# Mutating an antibody against a Veillonella tail component protein

The surface this antibody covers is a patchwork of strands and loops, where acidic and basic side chains sit beside an exposed tryptophan and methionine. It belongs to the Siphovirus-type tail component C-terminal domain-containing protein from Veillonella seminalis, and the sequence here may be just one domain. All structures and binding effects below are computed, not measured.

Target: MEVTKAPMVVHNLGSVDTPMTFRLIPKKEMPAVTIWHEEMKKHMKLSDALLIAPRMAMVNTKEGTVWRDEANSINTFSGQFLSAVPGKNTFFYTGGAGRIEISFTNRWFL

Starting antibody Fv: VH: EVQLVESGGGLVQPGGSLRLSCAASGFTVSSLYMHWVRQSPGKGLEWVARIYLSYGSTRYADSVKGRFTISADTSKNTAYLQMNSLRAEDTAIYYCSRVNLPDNPGMDYWGQGTLVTVSS VL: DIQMTQSPILLSASVGDRVTITCRASQDISDNLAWYQQRTNGSPRLLIYSASNLQSGVPSRFSGSRSGTDFTLTISSLQPEDIADYYCQQSEDSPKTFGAGTKVEIK

Computed backbone of the complex, before any changes:
């Protein structure tokens, strides 16, 4: 699932919070990206002057990792690793033209 | 079991072309970084190219840009290196390898290598 | 490009010796460094990733460390099967670059 610069709404059809993967794909650069989760009132921030096209960053909130291409760039991260809560999830981002792609798997409380 | 097997090496004249193949088993090439690395007595180990097929993202060493093309065919689970306008300095053993992020940023599996000789 | 300066080029030691090999990066690469072993007629084999993490299946006598831009591979007690060439490799930026290698041999 891809996220553009406009707000994106995704639905977790499961019954529990699930971790997510975010791919940050700059058009030119994304040196200070903030991703806001409206329902949680929490954010993630990547401060990386090297996040310049054609490089991309991947944030894995299950493992708590950040990679700029094949370089470990966890030192660029601040805020909280975001999850998709059950129901509606609304994301905004700032910090550069480009694309943010989101993926997650529904999970169920038993 | 994860395996990588290179093929397609051989003797070629300067200016000629070869296509190397890297057949993968035990994983799908579409979800990882696939790399070509070559080794010669004069230059040691030299990174050549990589592909991350999920976004069609490719990168090349300056020494091969415009002459070499890395690609992959997911239906055959195989990565390729098309080498055109070959030069004597391209003579090397060519290895393919993978990087599986976020698990491991190292090249954790390598093929056996295939020899490319560009004779003058 | 990031240059990796590896030393020594040749290392002769006895079985049981503690062996150290160093690489220096030409700029900060954080922990984005790997170590590889290559035996005669073999392919490179990953030993250490992220500067200090031991790859699965690699004997615990191998270890890696970092001090700034200086990286060290240590073999705590050299074994006959450790006769090989050893290479460092940075993954901070493209092109990925390798050290020139260290040949380890038994006296």
């Amino acid at each position: 699932m891809e996220v553009t610069k406009a707000p994106m709404v995704v639905h977790n059809l499961g019954s529990v919070d699930t971790p997510m993967t975010f791919r940050l794909i700059p058009k030119k650069e994304m040196p200070a990206v903030t991703i806001w989760h409206e329902e949680m009132k929490k954010h993630m921030k990547l401060s990386d002057a090297l996040l310049i096209a054609p490089r991309m960053a991947m944030v894995n909130t299950k493992e708590g990792t950040v990679w700029r291409d094949e370089a470990n760039s966890i030192n660029t991260f601040s805020g909280q690793f975001l999850s998709a809560v059950p129901g509606k999830n609304t994301f905004f981002y700032t910090g550069g033209a480009g694309r943010i792609e989101i993926s997650f798997t529904n999970r169920w409380f038993l | 079991e994860v395996q990588l097997v290179e093929s397609g090496g051989g003797l070629v004249q300067p200016g000629g072309s070869l296509r190397l193949s890297c057949a993968a088993s035990g994983f799908t090439v579409s979800s990882l970084y696939m790399h070509w690395v070559r080794q010669s007595p004069g230059k040691g180990l030299e990174w050549v190219a990589r592909i991350y097929l999920s976004y069609g993202s490719t990168r090349y060493a300056d020494s091969v840009k415009g002459r070499f093309t890395i690609s992959a065919d997911t239906s055959k689970n195989t990565a390729y290196l098309q080498m055109n306008s070959l030069r004597a300095e391209d003579t090397a053993i060519y290895y393919c390898s993978r990087v599986n992020l976020p698990d491991n940023p190292g090249m954790d599996y390598w093929g056996q290598g295939t020899l490319v000789t560009v004779s003058s | 490009d990031i240059q990796m300066t590896q030393s020594p080029i040749l290392l002769s030691a006895s079985v049981g010796d503690r062996v150290t090999i160093t690489c220096r990066a030409s700029q900060d690469i954080s922990d984005n460094l790997a170590w590889y072993q290559q035996r005669t007629n073999g392919s490179p084999r990953l030993l250490i990733y992220s500067a200090s993490n031991l790859q699965s299946g690699v004997p615990s006598r191998f270890s890696g460390s970092r001090s700034g831009t200086d990286f060290t591979l240590t073999i705590s007690s050299l074994q006959p099967e450790d006769i090989a060439d050893y290479y460092c490799q940075q993954s901070e930026d493209s092109p990925k670059t390798f050290g020139a290698g260290t040949k380890v041999e038994i006296k």

Antibody residues carry HC for heavy chain or LC for light chain, and unlabeled residues are the target's. Numbering is sequential along each chain. Each mutant is made from, and compared with, the baseline: the best design so far.

## LC N32D and LC K96D

LC N32 rests against A71 and N72 and hydrogen-bonds to the N72 backbone, while LC K96 forms a salt bridge with E70. Both become aspartate.

The predicted effect on binding is strongly unfavorable, and no reliable pose emerges. Swapping E70's positive partner for a negative one plausibly causes repulsion, though either mutation could contribute.

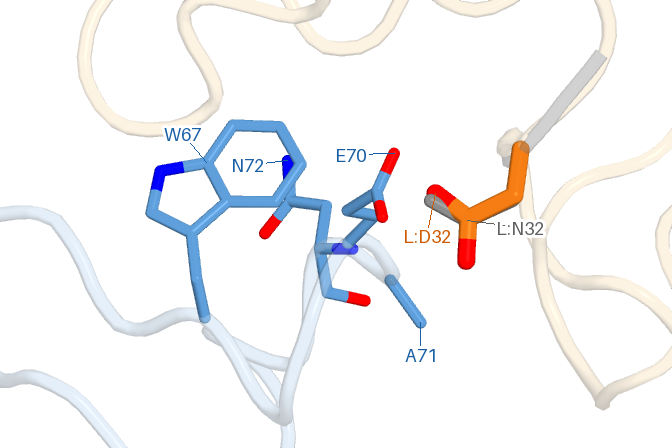
LC N32D laid onto the baseline's pose near W67, E70, A71 and N72, with the old side chain gray, the new one orange and target residues blue. Here and below, any dashes link polar atoms that lie close in one sampled model; a bond that most other predictions lack is treated as absent in the text.

## HC Y33Q

HC Y33, in CDR-H1, lies against E70. Given glutamine here, the mutant is expected to fall far short of the baseline.

Its placement on the target is uncertain. A flexible amide probably cannot replace the broad, rigid surface of the ring.

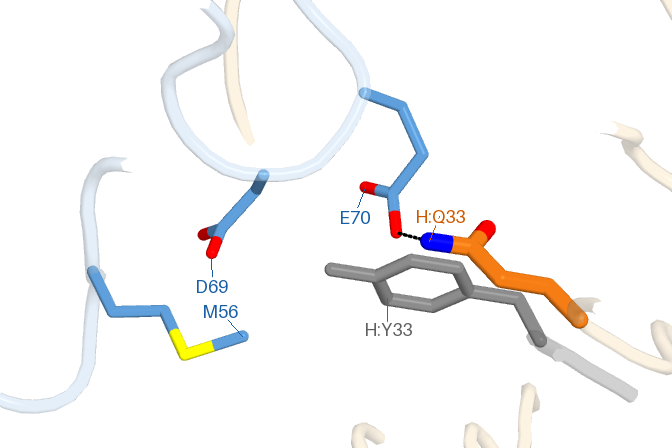
HC Y33Q with M56, D69 and E70.

## HC L101Y and LC S91N

HC L101, in CDR-H3, contacts W67 and E70, and LC S91 grazes E70 and A71. The mutant with tyrosine and asparagine at these positions is predicted to engage the target much less strongly.

It has no dependable pose. Both side chains grow, so crowding near E70 is one possible cause.

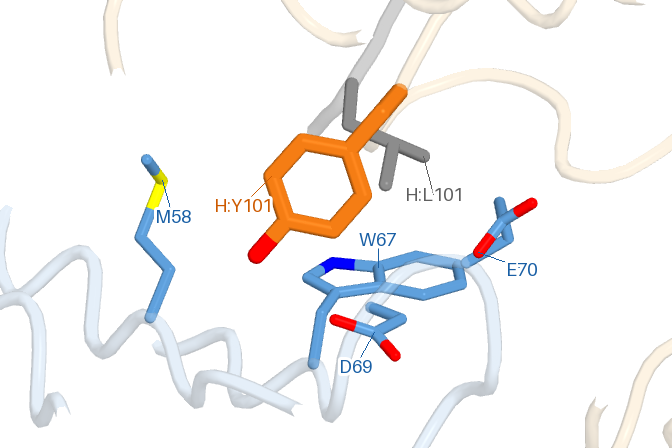
HC L101Y with M58, W67, D69 and E70.

## HC R50D and HC P105R

HC R50 sits at the edge of D69 and E70, and HC P105 leans on W67. Changing them to aspartate and arginine is computed to be highly unfavorable.

The binding orientation is left unresolved. The aspartate may be repelled by the two target acids, and losing proline may loosen CDR-H3, but these effects cannot be separated.

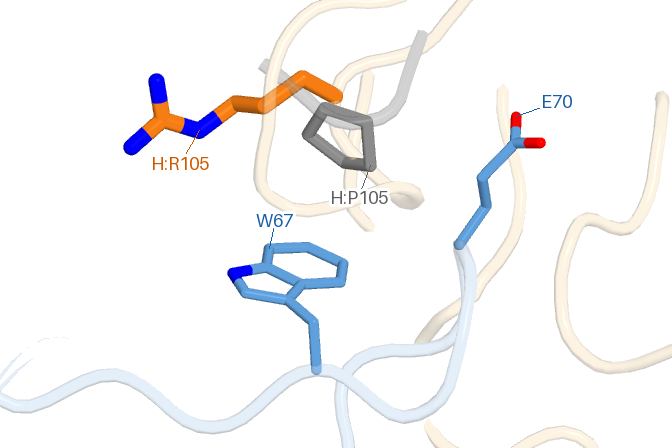
HC P105R laid onto the baseline's pose near W67 and E70.

## LC S94Y

LC S94, in CDR-L3, makes no lasting target contact. With tyrosine here, the mutant is expected to surpass the baseline, and it becomes the new one.

The ring lies against D69 and E70, and the tyrosine hydrogen-bonds to E70. HC P102 also picks up W67. Tyrosine likely helps by spanning a gap that serine cannot while offering the acid a hydrogen-bond donor.

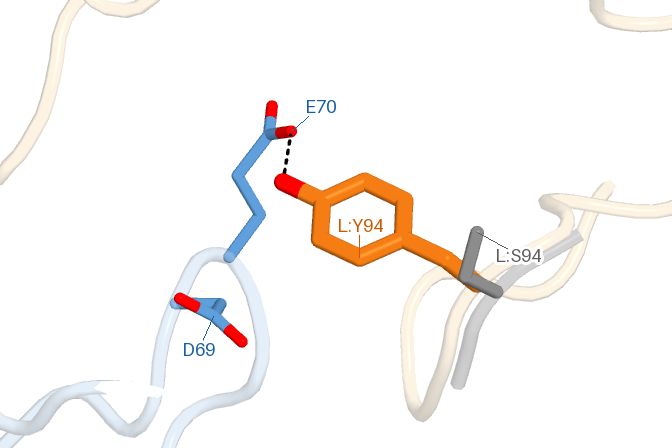
LC S94Y with D69 and E70.

## HC Y55F

In the current baseline, HC Y55 of CDR-H2 contacts R23, I25 and M56 and hydrogen-bonds to R99. The phenylalanine mutant is predicted to bind far more weakly.

The ring now touches I25 and R99 without the hydrogen bond, and HC P102 loses W67. An aromatic ring here may need its hydroxyl to sit well on this partly charged patch.

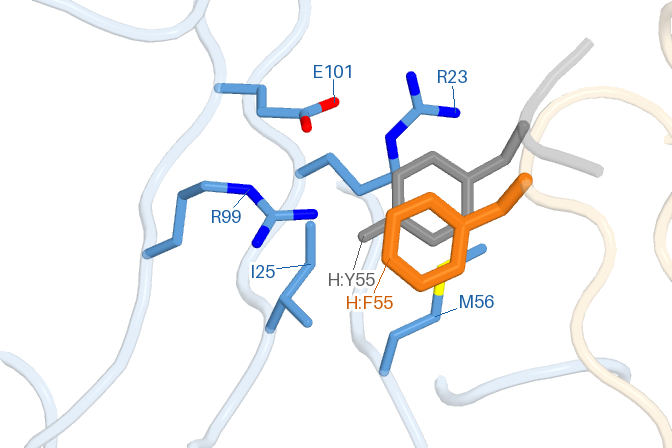
HC Y55F with R23, I25, M56, R99 and E101.

## HC S57D and HC P102K

HC S57 brushes M56, while HC P102 rests on T65 and W67. Replacing them with aspartate and lysine is favorable in the prediction, and both mutations carry forward.

HC D57 still only brushes M56, HC K102 finds no stable partner, and HC Y55 lets go of I25, M56 and R99. These contacts do not explain the gain, and neither mutation can be credited alone.

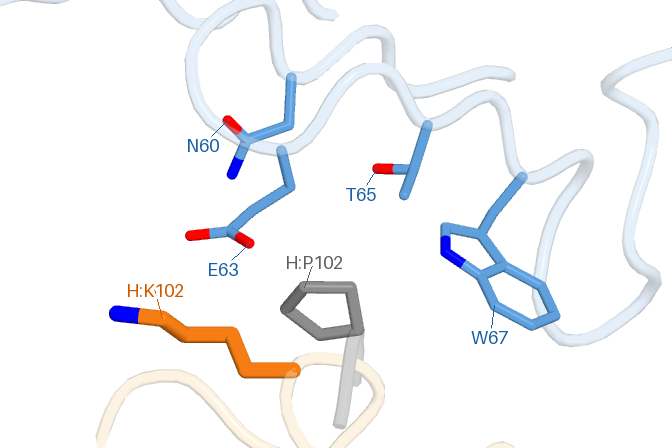
HC P102K with N60, E63, T65 and W67.

## HC Y55P and LC E92Q

HC Y55 now contacts R23, and LC E92 forms a salt bridge with R68. Given proline and glutamine respectively, the mutant is expected to outperform the baseline, which it replaces.

HC P55 keeps the R23 contact, while LC Q92 gives up the bridge and only skims L50, R68 and A71. HC Y33 gains M56, and in this design HC D57 forms a salt bridge with R23. Proline may shape CDR-H2 to suit that pairing, although its share of the gain is unknown.

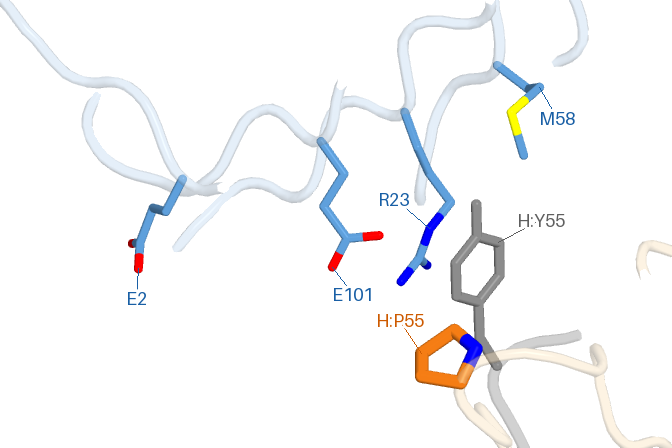
HC Y55P with E2, R23, M58 and E101.

## LC Q92E and LC Y94S

LC Q92 lightly touches L50, R68 and A71, and LC Y94 covers D69 and E70. With both returned to their starting residues, the antibody is predicted to engage the target less strongly.

The R68 salt bridge returns and HC V99 gains E70, but LC S94 has no consistent contact. Since tyrosine helped on its own earlier, its loss is the likelier cause.

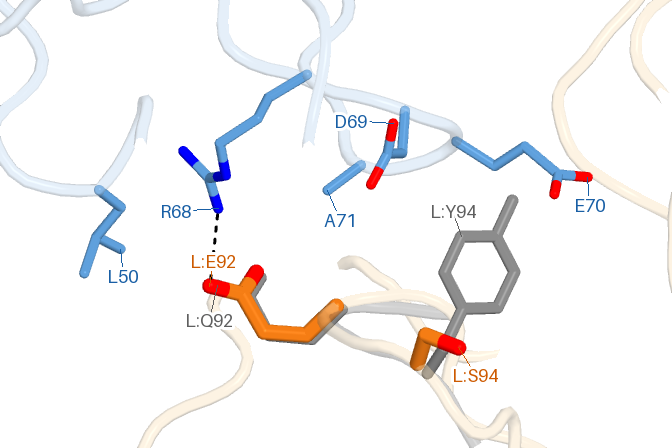
LC Q92E and LC Y94S with L50, R68, D69, E70 and A71.

## HC L101F

HC L101 sits against W67. The modelled effect of phenylalanine here is unfavorable.

The ring reaches both W67 and E70, and LC S91 gains a hydrogen bond to the E70 backbone, but HC P55 loses R23. The extra bulk may shift the antibody, trading a contact on one side for contacts on the other.

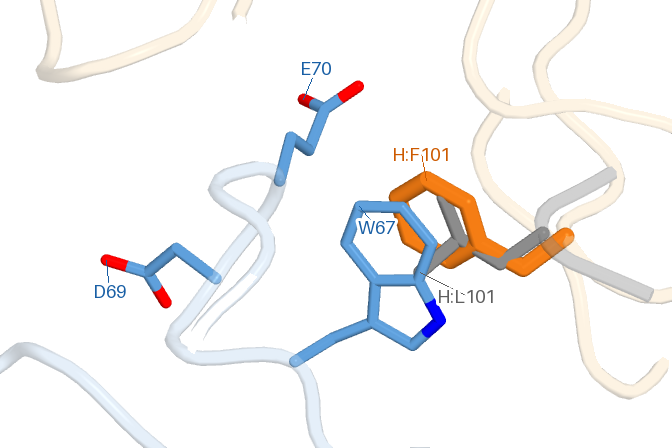
HC L101F with W67, D69 and E70.

## LC S91A and LC Y94W

LC S91 grazes E70 and A71, while LC Y94 contacts D69 and hydrogen-bonds to E70. Given alanine and tryptophan respectively, the mutant is expected to fall well below the baseline.

LC A91 makes the same faint contacts, but LC W94 holds nothing steadily. New contacts from HC Y52 to R23 and HC V99 to E70 do not compensate. Tryptophan may fit poorly in tyrosine's place, though the alanine could also matter.

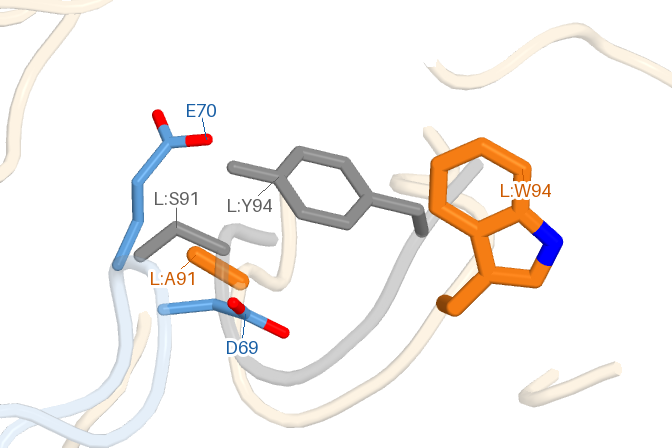
LC Y94W and LC S91A with D69 and E70.

## HC P55Y and LC Y94S

HC P55 touches R23, and LC Y94 lies across D69 and E70. Reverting both gives a mutant predicted to bind much more weakly.

HC Y55 still meets R23, but LC S94 disengages, HC Y33 loses M56, and the bridge from HC D57 to R23 breaks. This fits the idea that proline helps position CDR-H2, without isolating its effect.

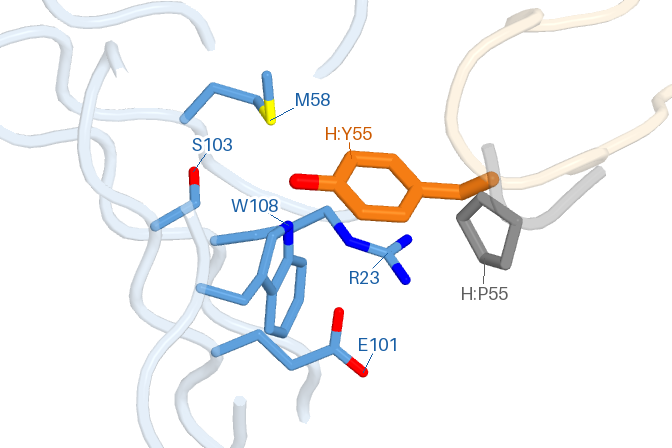
HC P55Y with R23, M58, E101, S103 and W108.

## HC G56D

HC G56, in CDR-H2, has no regular partner on the target. Aspartate here has essentially no predicted effect, and the baseline stays.

The new side chain makes no lasting contact either, so its charge is probably too distant to matter.

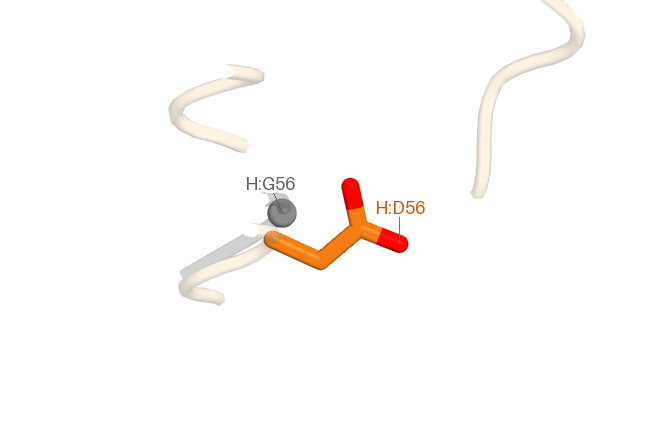
HC G56D, with no target residue close enough to draw.

## HC D57S and LC Y94A

HC D57 pairs with R23, and LC Y94 with D69 and E70. With serine and alanine in their places, the mutant is expected to trail the baseline.

HC S57 just reaches P54, and LC A94 has no stable contact. HC Y52 gains R23 and HC V99 gains E70, but these apparently cannot make up for a lost salt bridge and hydrogen bond.

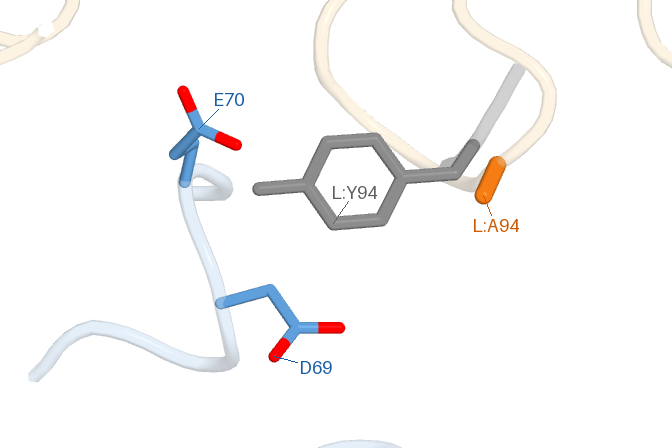
LC Y94A with D69 and E70.

## HC Y33V and LC Q92F

HC Y33 spans M56 and E70, while LC Q92 skims L50, R68 and A71. The mutant with valine and phenylalanine is predicted to engage the target far less strongly.

HC V33 keeps only E70, and LC F92 settles on L50. HC Y52 gains a hydrogen bond to the D69 backbone and HC D57 meets M56, but the bridges from HC R50 to D69 and HC D57 to R23 disappear. LC D93 also comes near the like-charged D69. As with glutamine earlier, losing the HC Y33 ring is a plausible cause, though the phenylalanine may contribute.

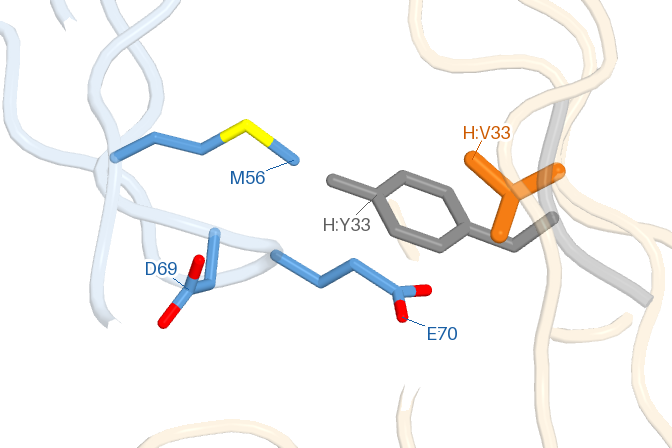
HC Y33V with M56, D69 and E70.

## The resulting design

The best design carries HC Y55P, HC S57D, HC P102K, LC E92Q and LC S94Y. It is predicted to bind far better than the starting antibody, with a confidently modelled interface.

Final sequence: VH: EVQLVESGGGLVQPGGSLRLSCAASGFTVSSLYMHWVRQSPGKGLEWVARIYLSPGDTRYADSVKGRFTISADTSKNTAYLQMNSLRAEDTAIYYCSRVNLKDNPGMDYWGQGTLVTVSS VL: DIQMTQSPILLSASVGDRVTITCRASQDISDNLAWYQQRTNGSPRLLIYSASNLQSGVPSRFSGSRSGTDFTLTISSLQPEDIADYYCQQSQDYPKTFGAGTKVEIK

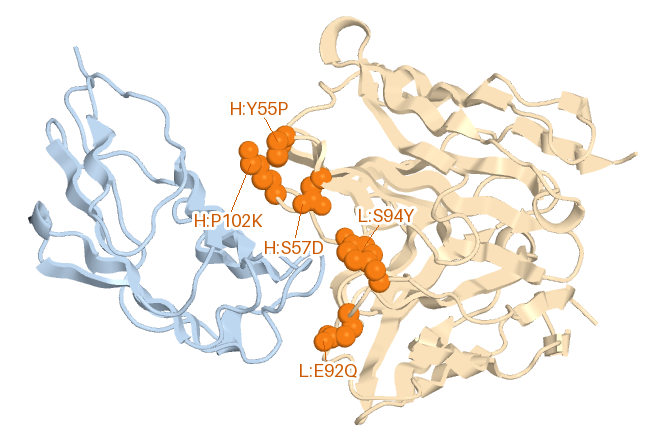
The whole final complex, with the target pale blue, the antibody pale orange and side chains that differ from the start as orange spheres.

## What this target wants

The predictions favor surrounding the acidic D69 and E70 loop with positive charges and hydrogen-bond donors. HC R50 and HC R59 pair with D69, while LC K96, HC H35 and LC Y94 hold E70. Tyrosine is the preferred residue at LC 94 and also at HC 33, where it reaches across to M56.

Around that center, the favored design puts compact nonpolar side chains, HC L101 and HC P105, against W67, and the aromatic HC Y52 against M56 and M58. Acids meet the arginines: HC D57, alongside HC P55, at R23, and LC D93 at R55. LC N32 hydrogen-bonds to the N72 backbone, while the salt bridge to R68 appears dispensable.

The predictions argue against replacing either key tyrosine, putting an aromatic ring at HC 101, or using phenylalanine at HC 55. They also discourage acids facing D69 and E70, although that evidence comes only from paired mutations.